Student: How does an antibody grip a site where charged lysines crowd around exposed hydrophobic side chains? The target is a CPCC family cysteine-rich protein from Bacilli.

Target: MKGLINIRFKCDCCGYYTLVEESDEICPVCGWQEDNVQRRYPDSTGGANYEISLNEAKKSYEKLGVFNPKYINDVRKPLPEELPENNI

Starting Fv, numbered sequentially along each chain: VH: EVQLVESGAEVKKPGSSVKVSCMASGGNFSDEDFSWVRQAPGQGLEWMGGIVLFLDFTNYAQKFQGRVTITADASTSTVYMELSSLRSEDTAVYYCARAIPTKYRGLVSRVMDVWGQGTTVTVSS VL: QSALTQPASLSGSPGQSITISCSGSSSFTEDGFVVSWYQQHPGKAPKLIIYDVSKRPSGVSDRLSGSKSGTTASLTISGLQAEDEADYYCSSNINPIIIVFGGGTKLTVL

Here is the predicted structure of the unmutated complex.
């Protein structure tokens, strides 16, 4: 069923619709890995993103275009189809 | 309104180090980001490196890697740049600047919207 | 060679328009080429005059405009005045954490 429907999911960190699976996927735009615990508790650490919380990652993305500066070479700008206005 | 005031002019011998300070006022220091840019006499602008205070993250231009260190002291709202192993080619005006993020079609860039007055460092034998 | 290339000098007469170019090296893609411009008068700190290709900070004259085509950015100054005589630097990011400047253009108003 999933392969027949192209539903995009929003990355919790950067807000672009970059994800094709609901969990554990790494956002190609900002590098954040989706984590249900960090979504519920955005100041928590120790999940899939190790030492950085969701709220810290959002600030890093706002400042540097990546959830954590360590991964600056592993990210890209969003594609047109990933923009919020194209996924309403 | 953020304002940046740098320390006074320095005269140094080759092989020594210099530490230039940049005091920020008028903003929330811990949320600000800073760059250091130098300009040798009659030459262009040269980005040396920057600091993102919230993340405690520093990065340097490859040319200066290993010789430059950028630090900050939140208690005095001051950013520092230390350049070691000075040579005559390091004679320049050293600017601190506030760096802010901008976004163009989803691409994050950084620009310097507030500048210090510059600190002249002269390296002479 | 420099990642951003500008002409070393340009001149124009009062009332004319002048355009300063800034060409990105092959390390820039067209979509990844975002330019800002700085003006510097002698003995003064640089001043941000254009960001995000074409936006002006508050207080910058509308005689100054920016654009790009491919990996070449342009700063246009219309109605040249004596105060426009300065050095002009383009700037861009190799990636979000590495900032580069062009070599600068000395603009003379004759």

Tutor: It must satisfy both chemistries. Heavy-chain D31 and D33 form salt bridges with target K59 and K63, while nonpolar side chains cover target L64, P69 and I72. All structures and binding changes here are computed, and none is confirmed by measurement.

Student: What does heavy-chain L55F + light-chain P96S do?

Tutor: It is expected to enhance affinity, so it becomes the parent. In CDR-H2, F55 keeps target S60 and P69 and adds K59. In CDR-L3, S96 gives up target I72 but forms a hydrogen bond to the L64 backbone, which proline's side chain cannot do. Either edit could be responsible.

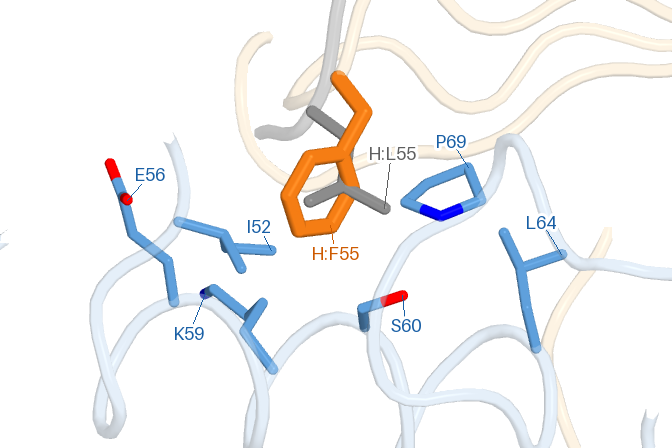
Heavy-chain L55F near target K59, S60 and P69, with the old side chain gray, the new one orange and target residues blue. Throughout, dashed lines are the polar contacts of just the one model drawn; some don't hold up in repeat predictions, and the text doesn't count them.

Student: And heavy-chain R105H+G106K + light-chain N95F?

Tutor: This variant is predicted to bind far worse. No reliable pose emerges, so contacts cannot explain why, although phenylalanine lacks the polar amide of N95, which hydrogen-bonds to target N73.

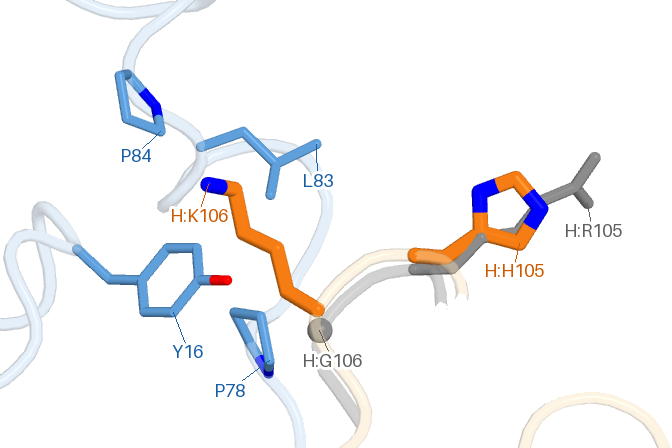
Heavy-chain R105H+G106K laid onto the parent's pose, near target Y16, P78 and L83.

Student: What about heavy-chain F54W+F57L?

Tutor: The modelled interface deteriorates. W54 gains a hydrogen bond to target E56 and contact with K63, but L57 loses target P69 and I72, keeping only L64. The lost hydrophobic coverage may outweigh the gains.

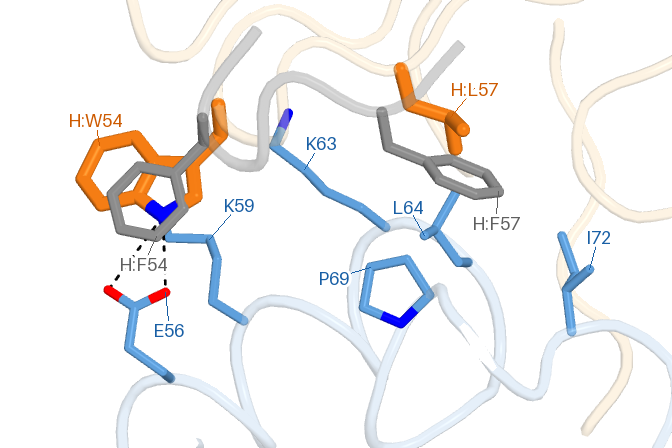
Heavy-chain F54W+F57L with target E56, K63, L64, P69 and I72.

Student: Heavy-chain I100F + light-chain I94L+N95R?

Tutor: These edits are expected to reduce affinity. Positions 100 and 94 make no consistent target contact before or after. N95 lies against target I72 and hydrogen-bonds to N73, whereas arginine only grazes N73, suggesting that the compact amide fits better.

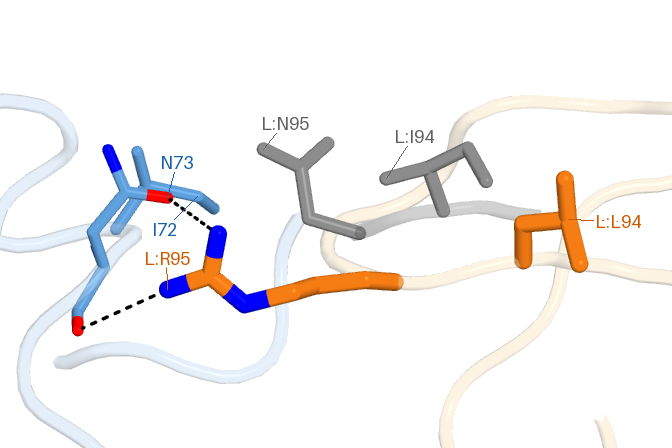
Light-chain I94L+N95R with target I72 and N73.

Student: How does heavy-chain L107Y + light-chain D31V fare?

Tutor: It is predicted to destabilize the complex. Y107 rests against target K77 as leucine does, but V31 loses aspartate's salt bridge to that lysine, the likelier cost.

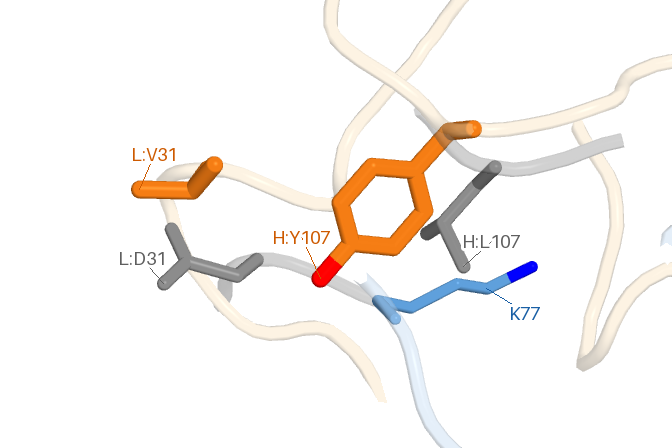
Heavy-chain L107Y + light-chain D31V with target K77.

Student: And heavy-chain F57H+R105I + light-chain S96N?

Tutor: The modelled interface deteriorates sharply. The smaller, more polar H57 loses target I72, and I105 drops a faint contact with target K77. N96 keeps the backbone hydrogen bond, but heavy-chain V108 leaves target L64. Thinner nonpolar coverage may contribute.

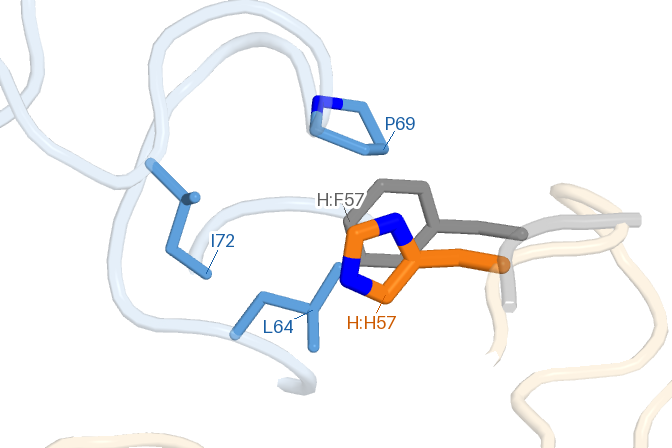
Heavy-chain F57H with target L64, P69 and I72.

Student: What happens with heavy-chain L107I+R110D?

Tutor: It is expected to reduce affinity greatly. I107 still meets target K77, but the short aspartate loses arginine's hydrogen bond to the target K63 backbone. Indirect losses may matter too: heavy-chain V108 leaves target L64, and light-chain D31 loses its salt bridge.

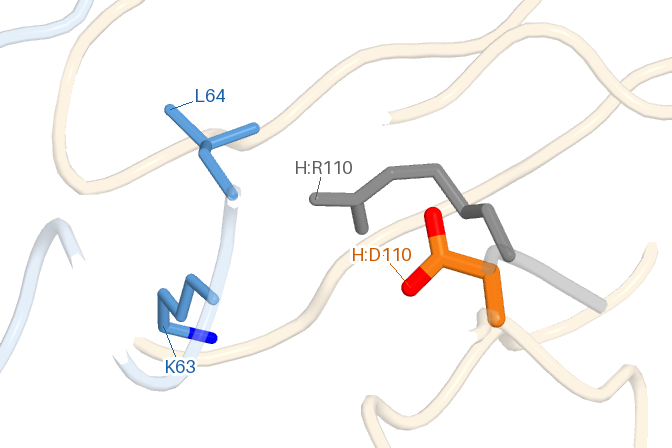
Heavy-chain R110D with target K63 and L64.

Student: And heavy-chain K103N+R105E?

Tutor: This CDR-H3 pair is predicted to stabilize the complex and is carried forward. Position 103 only brushes target Y16 and Y61 either way. R105 skims the like-charged target K77, whereas E105 forms a salt bridge with it as light-chain D31 loses its own. Charge reversal plausibly explains the gain, though it is not isolated.

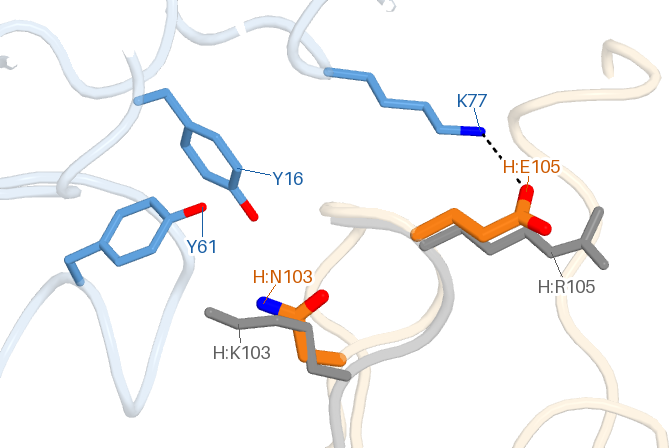
Heavy-chain K103N+R105E with target Y16, Y61 and K77.

Student: What about heavy-chain F54I+F55S?

Tutor: It is predicted to bind much worse than the new parent. I54 keeps target K59 and adds K63, but S55 hardly reaches the surface that F55 covers, probably because it is too small. The heavy-chain E105 salt bridge and light-chain N95's hydrogen bond also disappear.

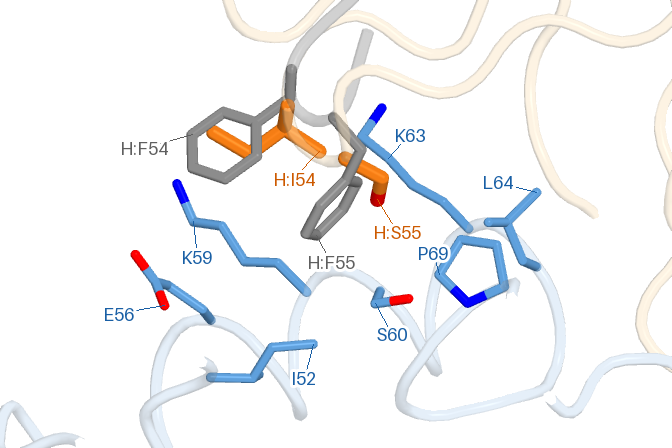
Heavy-chain F54I+F55S with target K59, S60, K63 and P69.

Student: Heavy-chain E32D+F57Y + light-chain I99T?

Tutor: Predicted affinity is essentially unchanged, so the parent stays. Tyrosine's ring covers target L64, P69 and I72 as phenylalanine's does, and neither other position steadily touches the target.

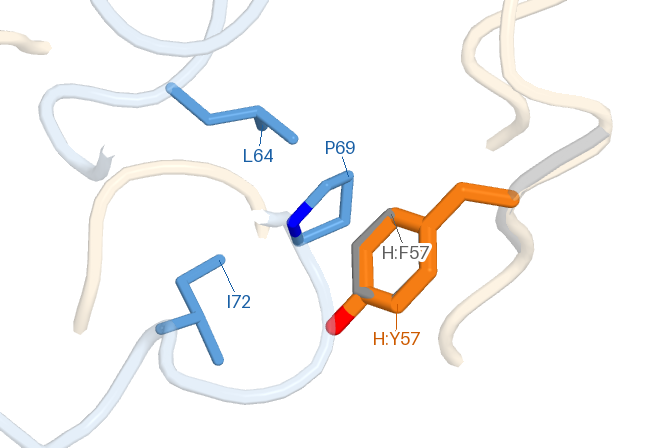
Heavy-chain F57Y with target L64, P69 and I72.

Student: How does heavy-chain F54L+G106K + light-chain S96G fare?

Tutor: It is predicted to destabilize the complex severely. L54 keeps target K59, and K106 reaches target Y16, P78 and L83, where glycine makes little contact. But G96 loses serine's hydrogen bond and packing with target L64, and heavy-chain D31 loses its salt bridge. These losses may outweigh the added surface.

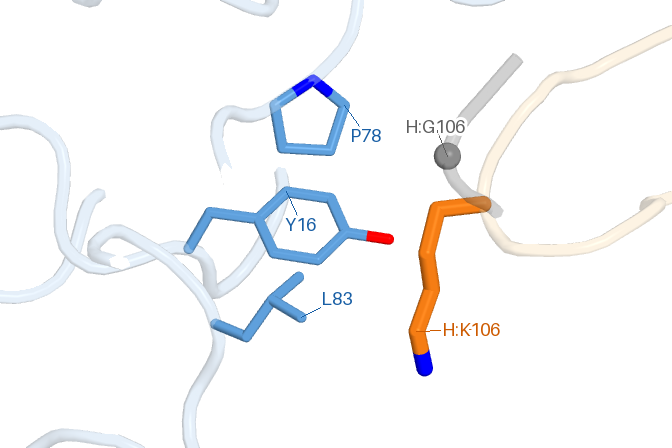
Heavy-chain G106K with target Y16, P78 and L83.

Student: And heavy-chain F57Y+R110Q + light-chain I99T?

Tutor: The modelled interface improves, making this the parent. Y57 keeps the ring's contacts, T99 stays off the target, and heavy-chain F55 gains target E56. Comparison with the earlier F57Y trial points to R110Q, although E32D also differs. Yet Q110 loses the hydrogen bond to target K63, so its contacts offer no explanation. Perhaps a neutral residue suits this spot better than either charge.

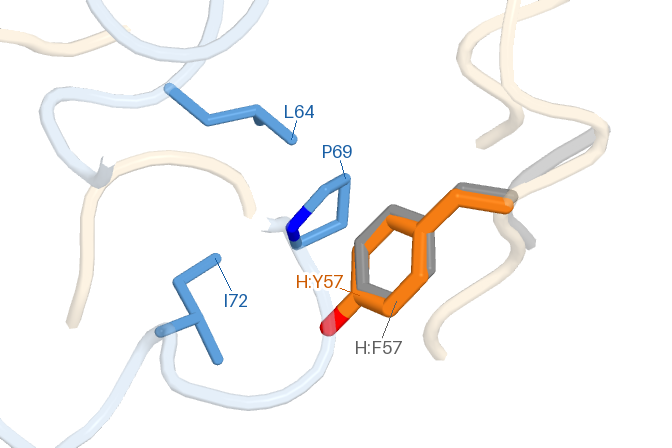
Heavy-chain F57Y with target L64, P69 and I72.

Student: What does heavy-chain V52R+E105D do?

Tutor: It is expected to reduce affinity greatly. Without a dependable pose, any reason is tentative. In the parent, V52 sits against target K63 and L64, so arginine would bring bulk and positive charge beside a lysine. Aspartate may also be too short to keep E105's salt bridge to target K77.

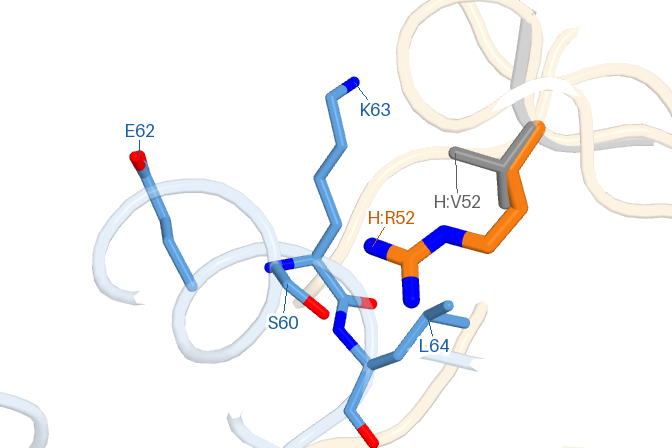
Heavy-chain V52R laid onto the parent's pose, near target S60, E62, K63 and L64.

Student: What about heavy-chain G106Y + light-chain S96D?

Tutor: This variant is predicted to bind far worse. Y106 covers target Y16, P78 and L83 and hydrogen-bonds to E85, but its neighbour E105 loses the salt bridge. D96 trades the hydrogen bond to target L64 for contact with I72. Again, new contacts seem to displace more useful ones.

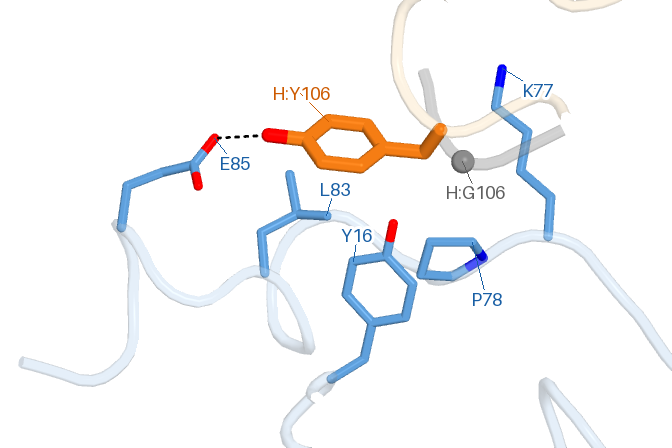
Heavy-chain G106Y with target Y16, K77, P78, L83 and E85.

Student: And heavy-chain F55H+G106V?

Tutor: The modelled interface deteriorates badly. H55 hydrogen-bonds to target S60 but gives up E56 and K59. V106 settles against target Y16, K77 and P78, while packing on target K63 and L64 thins elsewhere. A side chain at 106 may shift the fit, though glycine is never replaced alone.

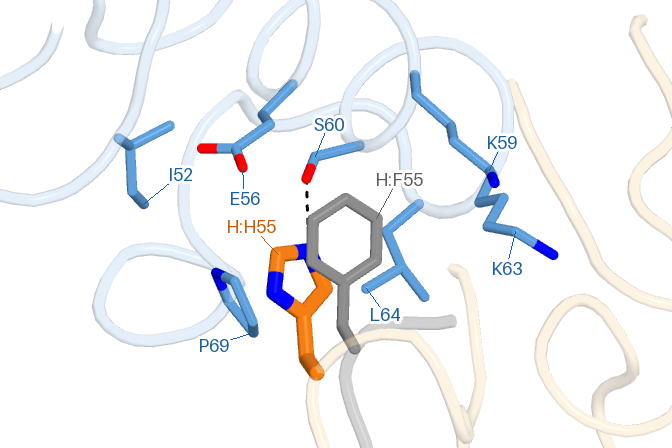
Heavy-chain F55H with target E56, K59, S60 and P69.

Student: Which design is best overall?

Tutor: The one carrying heavy-chain L55F+F57Y+K103N+R105E+R110Q + light-chain P96S+I99T. It is predicted to bind far better than the start, with a confidently modelled interface.

Final Fv: VH: EVQLVESGAEVKKPGSSVKVSCMASGGNFSDEDFSWVRQAPGQGLEWMGGIVLFFDYTNYAQKFQGRVTITADASTSTVYMELSSLRSEDTAVYYCARAIPTNYEGLVSQVMDVWGQGTTVTVSS VL: QSALTQPASLSGSPGQSITISCSGSSSFTEDGFVVSWYQQHPGKAPKLIIYDVSKRPSGVSDRLSGSKSGTTASLTISGLQAEDEADYYCSSNINSIITVFGGGTKLTVL

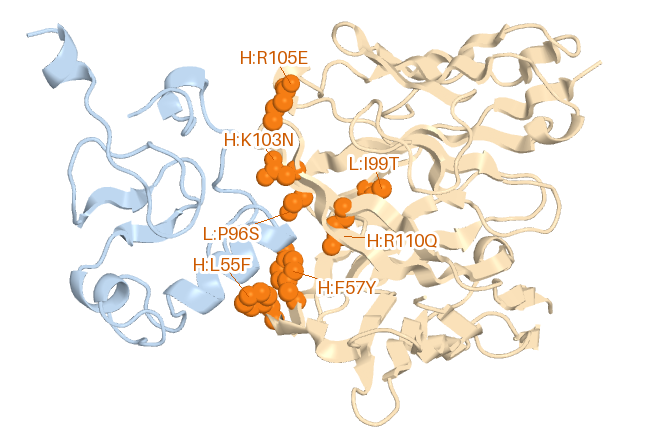
The final complex, with the target pale blue, the binder pale orange and side chains that differ from the start as orange spheres.

Student: What does this target want from a binder?

Tutor: The predictions favor acids facing its lysines: heavy-chain D31, D33 and E105 against target K59, K63 and K77. For the nonpolar surface around target L64, P69 and I72, they favor heavy-chain F55 and either phenylalanine or tyrosine at 57, supported by compact V52 and V108. Small polar light-chain residues, N95 and S96, supply hydrogen bonds to target N73 and the L64 backbone. Neutral glutamine appears to suit heavy-chain 110.

They disfavor smaller side chains at heavy-chain 55 and 57, arginine at 52, and added bulk at 106, even when it gains contacts. Because every trial combines edits, each single-position preference remains an inference.